# Minibinder substitutions against an arsenate reductase family protein

The target was an arsenate reductase family protein from Puniceicoccales, possibly a single domain of it: MKQEGNYSGETKGIVSLYGKAGCQGNARQVKQLKSAGYVVQFIDLLSRKLEASELTKFTSDRPLHDCVNQRAPLITSGEFDPSTLDEDDLLQAMVENPILIKRPLLFYRGHFACGFDHPLVEQLLGETPPELGCQKHDACNHN

The starting design was a helical minibinder of 63 residues: QYYEGLSSEAQRLFREFIRRARRADIEEIHRLAEELIERLRRMGYSAKDAQKAVKEVLEKELQ

Structure prediction before any mutation:
Amino acid sequence: MKQEGNYSGETKGIVSLYGKAGCQGNARQVKQLKSAGYVVQFIDLLSRKLEASELTKFTSDRPLHDCVNQRAPLITSGEFDPSTLDEDDLLQAMVENPILIKRPLLFYRGHFACGFDHPLVEQLLGETPPELGCQKHDACNHN
Amino acid sequence: QYYEGLSSEAQRLFREFIRRARRADIEEIHRLAEELIERLRRMGYSAKDAQKAVKEVLEKELQ
Repeated sequence: MKQEGNYSGETKGIVSLYGKAGCQGNARQVKQLKSAGYVVQFIDLLSRKLEASELTKFTSDRPLHDCVNQRAPLITSGEFDPSTLDEDDLLQAMVENPILIKRPLLFYRGHFACGFDHPLVEQLLGETPPELGCQKHDACNHN
Repeated sequence: QYYEGLSSEAQRLFREFIRRARRADIEEIHRLAEELIERLRRMGYSAKDAQKAVKEVLEKELQ
């Protein structure tokens, strides 16, 4: 039986967030997690150089094409079209070009996630829609 | 750094953690960090103090 984190002095645990240095969206996500009481480790996805077997752990619970960063310069320029690749070729492309990976990747207490829209994030930030909805629906934002 | 204000034994545990974590994958880093937090608590540090110290190390030493 575990102790719940409602008590003063309880830890909420460690979240590792793989993002891009200088990305304002990833920086805001880190701040959200820290404000919720988590210890956050930021990892630079572009320099960490995940292998295919590692990346698959983050992406395996959703279609791989949904784990592509559609804003990557290769894609927005028209140079690269991920929709033409099967999953094996797409996975290899993402490993070779980490900018293609949808950010953030997250790890928390054995749970892997790709994207800040993943259900894990709702669990981490709480189940209160107005807080997330305000940031997602309110024109005060931004992103 | 937060851990440098802790006892000599706690500082040794943090240095061992950093050395091991730099060679570890994400699952092992988290296991080592949770183990470190528990060891600090057994030494008498609050969960809050242990978390703060680990947070500092993760943000400053393991990027």

The site centred on the target's strands, notably I14 to S16, V39 to Q41, F107 and F112. From the binder's second helix, I26 and E27 lay against the two phenylalanines, H30 hydrogen-bonded to S16 and the I14 backbone, and E27 and E34 formed salt bridges with target K57 and R109, respectively. From its third helix, Q51, K55 and L58 covered the area around target V39 and I14, while E59 paired with target K34.

Every structure and outcome here was computed, and none rests on a binding measurement. Each trial modified the best design up to that point, called the incumbent.

## Trial 1: E34M and K55F

In the E34M and K55F variant, the predicted bond with the target was weaker than in the incumbent. Methionine gave up the salt bridge to target R109 and found no lasting partner. F55 lay against target I14 and V39, whereas the lysine had met K34 and V39. The binder also moved, and its H30 lost the hydrogen bond to the I14 backbone. Losing the charge pair was a plausible cost, but neither substitution was tested alone.

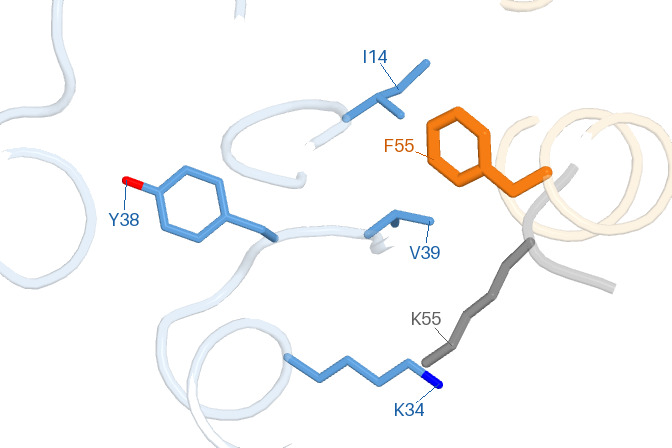
K55F near target I14, K34 and V39, with the old side chain gray, the new one orange and the target's residues blue. Only one of the repeated predictions is pictured each time, with dashes for its possible hydrogen bonds; the text follows the consensus of the predictions, so the two can differ.

## Trial 2: H30E and A47T

With H30E and A47T, the predicted association seemed to deteriorate sharply. The complex could not be modelled reliably, so only the old contacts offered clues. Binder H30 had combined hydrogen bonding with a ring set against target I14, V15 and F107, a largely nonpolar pocket that would probably suit a carboxylate poorly. Threonine also added bulk where A47 had approached target G9, so either change could have been responsible.

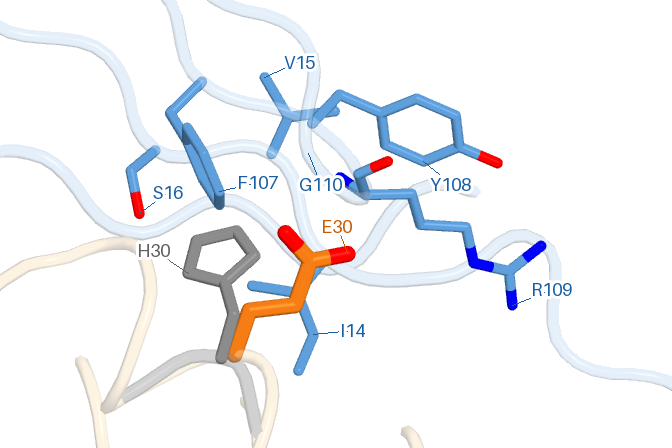
H30E overlaid on the earlier design's pose, near target I14, V15, S16 and F107.

## Trial 3: E34R and L58K

In terms of predicted binding, E34R with L58K was a large step backward. No dependable arrangement of the complex emerged. Arginine reversed the charge that had paired with target R109, and lysine put a charge where leucine had rested on target I14 and Q41. Both looked chemically unfavorable, and their effects could not be separated.

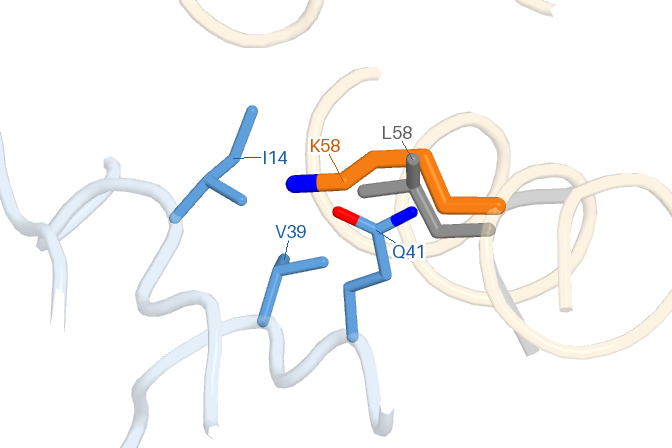
L58K superimposed on the earlier design's pose, beside target I14, V39 and Q41.

## Trial 4: K55Y

In the K55Y variant, the computed bond was about as strong as in the incumbent. Tyrosine kept the contact with target V39 and exchanged K34 for V40. This third-helix position evidently had room for an aromatic ring but gained nothing from it, and the lysine stayed.

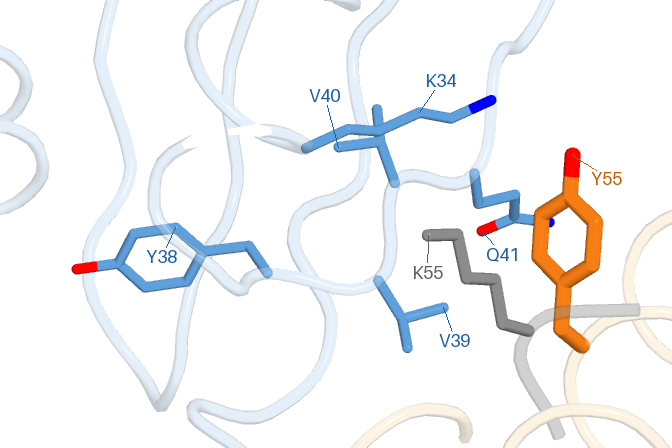
K55Y beside target K34, V39 and V40.

## Trial 5: I37V and V54Y

With I37V and V54Y, the modelled association seemed to worsen greatly. The variant could not be placed on the target with any certainty. Binder I37 had only grazed target T11 and I14, and V54 had just reached I14. A tyrosine may have been too large for that space, or valine too small to support the second helix's contact; the pair left this unresolved.

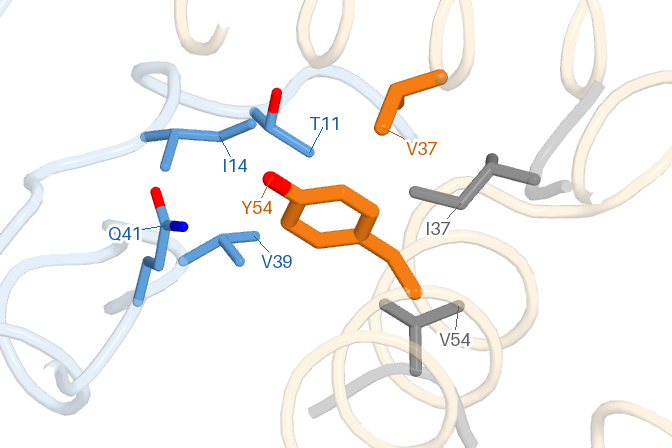
V54Y and I37V near target T11, I14, V39 and Q41.

## Trial 6: L58F

For predicted binding, L58F was neither a gain nor a loss. Phenylalanine preserved the leucine's contacts with target I14 and Q41 and reached V39 as well, while binder K55 lost touch with V39. The larger hydrophobic group seemed simply to take over surface from a neighbor, and it was not adopted.

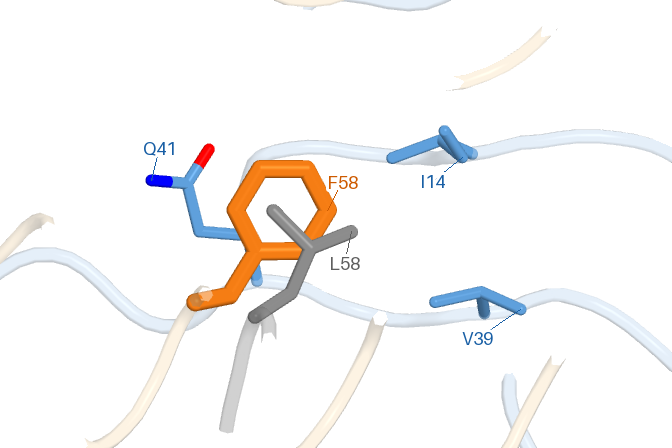
L58F with target I14, V39 and Q41.

## Trial 7: E59L

The E59L variant was predicted to hold the target more weakly than the incumbent did. Glutamate, near the end of the third helix, had formed a salt bridge with target K34. Leucine could not do so and only brushed target V40, Q41 and F42, apparently too little nonpolar contact to repay the lost polar interaction.

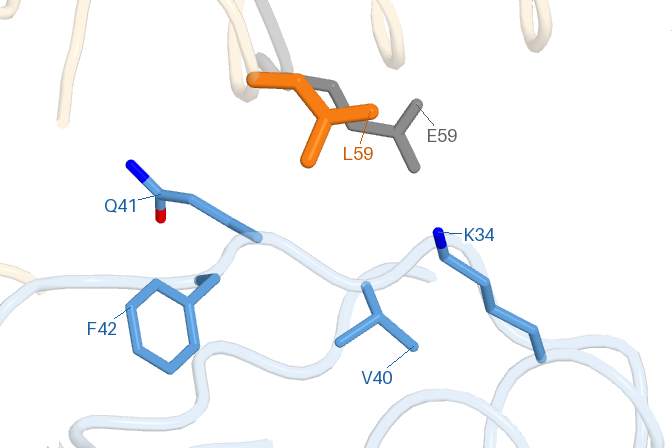
E59L near target K34, V40, Q41 and F42.

## Trial 8: I37L

With I37L, the predicted association seemed to improve. Where isoleucine had skimmed target T11 and I14, leucine settled against I14. Moving the branch one carbon farther from the backbone probably gave a better fit, and leucine also favors helices. Elsewhere, binder R41 gained a hydrogen bond to the backbone of target S8, and the backbone of binder L58 gained one to target Q41. This variant became the incumbent.

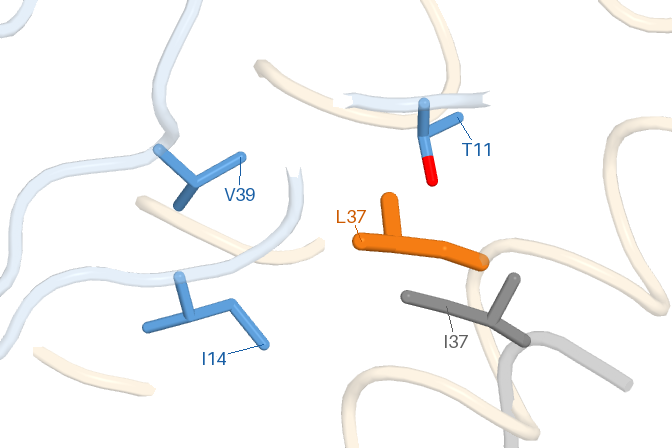
I37L beside target T11, I14 and V39.

## Trial 9: Q51G

In terms of computed binding, Q51G was an improvement over the incumbent. Glutamine had leaned on target V39, which glycine scarcely reached. Other binder residues made new contacts, however: L37 with V39, I26 with target Y18, and E59 with target F42, although R41 lost its bond to S8. Removing the side chain may have let the helices seat more favorably, despite glycine's usual cost to helix stability. Q51G was carried forward with I37L.

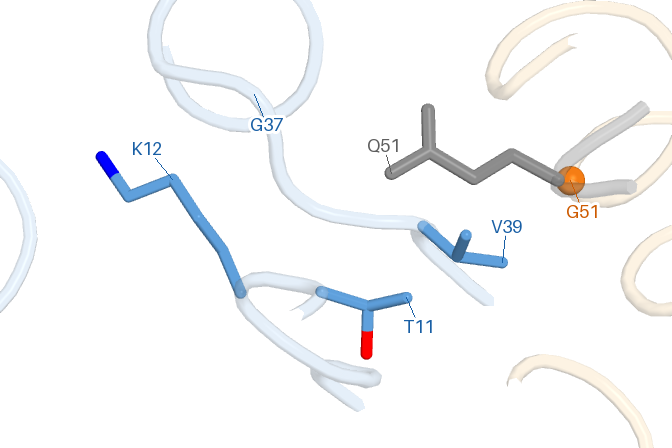
Q51G near target T11, K12, G37 and V39.

## Trial 10: M43V

In the M43V variant, the predicted bond was weaker than in the incumbent. Neither residue made a persistent contact with the target from this spot at the end of the second helix, although binder E59 lost its packing against target F42. Direct contacts did not explain the result; the β-branched valine may have disturbed the helix.

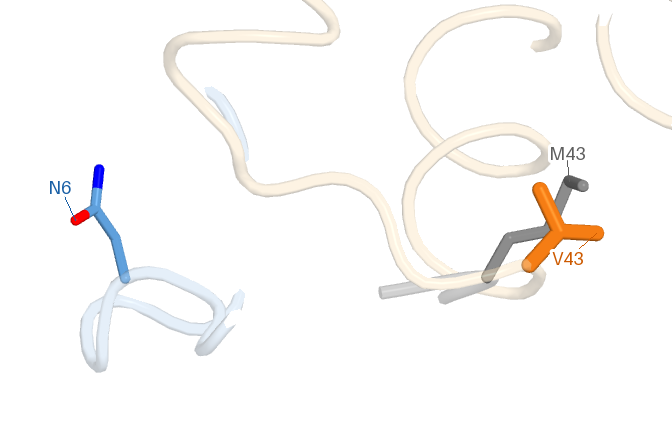
M43V with target N6.

## Trial 11: L58A and E59V

With L58A and E59V, the computed association seemed to deteriorate severely. Binder L58 had engaged target I14 and Q41, and E59 by now lay along Q41 and F42, hydrogen-bonding to the F42 backbone. The smaller replacements kept only marginal contact. The binder slid to a different position, in which its I26 left target F107 and F112 and its H30 turned to Y18. Together, positions 58 and 59 appeared to help hold the whole interface in register.

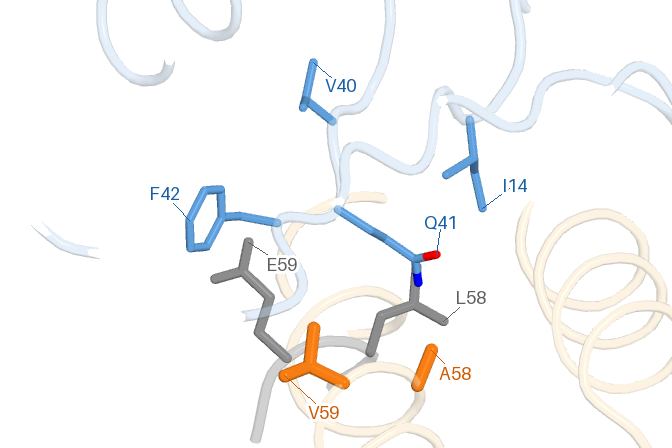
E59V and L58A near target I14, V40, Q41 and F42.

## Trial 12: R41K and G51Q

For predicted binding, R41K with G51Q was a major setback. Binder R41 had rested against target Y7, a ring well suited to a flat guanidinium group, whereas lysine hydrogen-bonded to the G9 backbone. The restored glutamine returned to target V39. Meanwhile binder I26 lost target Y18, and binder E34 lost G13 and I14. The result agreed with the earlier preference for glycine at 51, but the lysine's share was unknown.

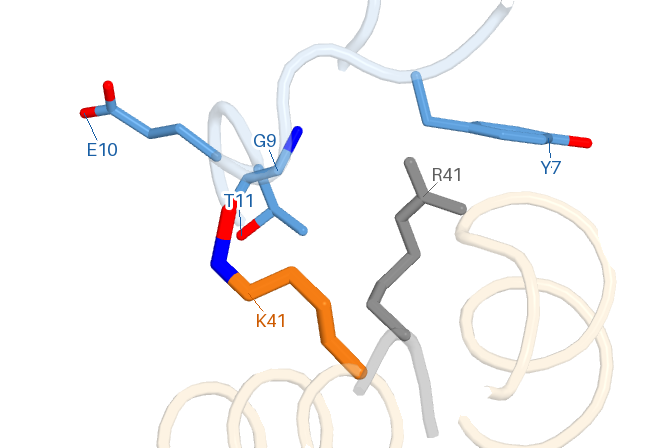
R41K near target Y7, G9, E10 and T11.

## Trial 13: E59L

In the E59L variant of this later incumbent, the modelled bond was far weaker. Leucine could not replace the glutamate's hydrogen bond to the backbone of target F42 and made only glancing contact there. The binder was displaced, regaining a salt bridge from its E27 to target K57 but losing contacts through its E34, L37 and K55. Glutamate had served different partners in trials 7 and 13, and both results suggested a need for its polar tip.

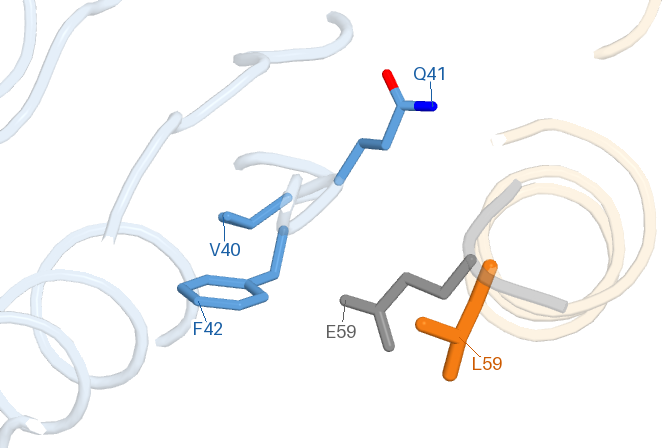
E59L beside target V40, Q41 and F42.

## Trial 14: G44W

With G44W, the predicted association seemed to weaken. Neither glycine nor tryptophan engaged the target consistently from this binder loop, so the contacts gave no explanation. Glycine permits backbone angles that larger residues resist, and the turn between the helices may have depended on that.

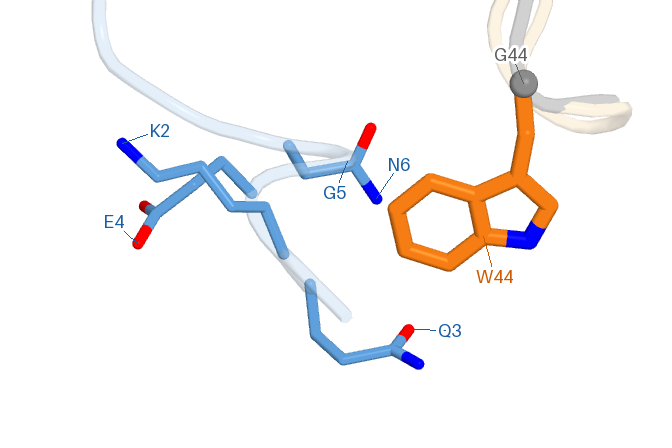
G44W with target residues K2 to N6.

## Trial 15: K55Q

In terms of expected binding, K55Q left matters about where they were. Glutamine removed a positive charge close to target K34, but traded the lysine's packing there for faint contact with K34, V39 and V40. Binder E59 also lost its packing against target F42. Any relief of repulsion may have been offset by the looser fit, and K55 remained.

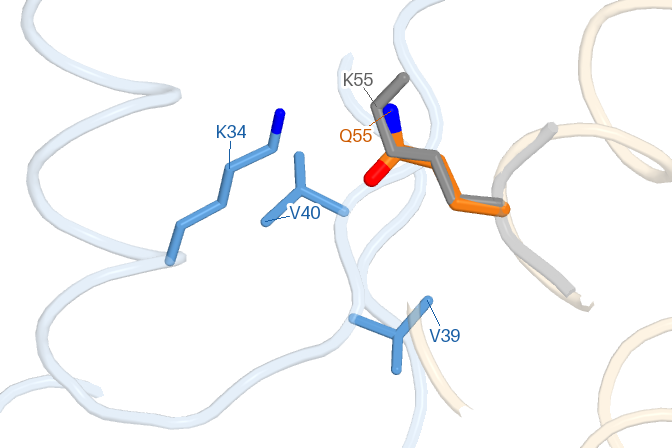
K55Q near target K34, V39 and V40.

## Trial 16: R23G and E38D

In the R23G and E38D variant, the predicted bond was stronger than in the incumbent. Binder E38 had had no regular partner, but the shorter aspartate lay against target Y7 and hydrogen-bonded to it. Binder L37 also switched from target I14 to T11. Position 23, in a binder loop, stayed clear of the interface with either residue. The Y7 interaction was the more visible explanation, though glycine could have helped the loop. Both substitutions were kept.

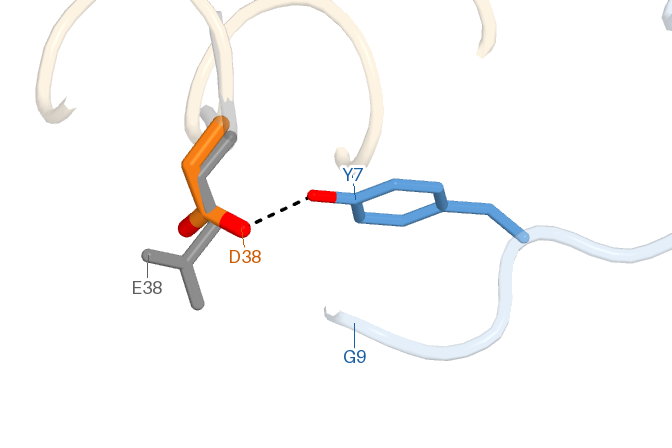
E38D with target Y7 and G9.

## Trial 17: L37R and K48D

With L37R and K48D, the computed association seemed to decline. Leucine had fitted against target T11 and V39. Arginine kept V39, reached E10 and hydrogen-bonded to the K12 backbone, but brought its charge close to target R109. Binder R41 gained a salt bridge to target E10, while binder L58 lost its backbone bond to target Q41. Position 48 had no sustained contact before or after. Repulsion from R109 was a plausible cause, although K48D could not be excluded.

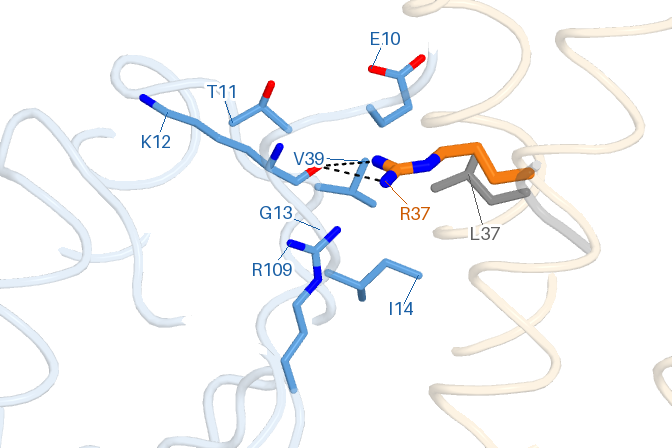
L37R among target E10, T11, K12, V39 and R109.

## The final design

The best design came from trial 16 and carried R23G, I37L, E38D and Q51G. It was predicted to bind far better than the starting design, with a confidently modelled interface.

Its sequence was: QYYEGLSSEAQRLFREFIRRARGADIEEIHRLAEELLDRLRRMGYSAKDAGKAVKEVLEKELQ

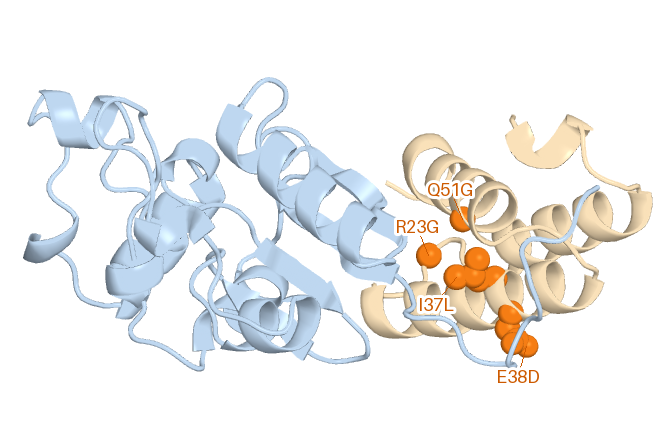
The whole final complex, with the target pale blue, the binder pale orange and side chains that differ from the start as orange spheres.

## What the predictions favored

On the binder's second helix, the predictions favored leucine at 37, near target T11, I14 and V39. The best design also set I26 and E27 against target F107 and F112, placed hydrogen-bonding H30 by S16, paired acidic E34 with R109, and gathered D38, R41 and R42 around Y7. Support for these residues came from contacts or paired substitutions, so their individual worth remained uncertain.

On the third helix, the predictions favored glycine over glutamine at 51, a sizeable hydrophobic residue at 58 against target I14 and Q41, and glutamate at 59 to reach the F42 backbone. Position 55 accepted lysine, tyrosine or glutamine.

The clearest change to avoid was a nonpolar residue at 59, and valine at 43 or tryptophan at 44 also lowered predicted binding without any steady contact of their own. More tentatively, the predictions argued against positive charge facing target R109, acid at 30, bulk at 54, and a charged or small residue at 58.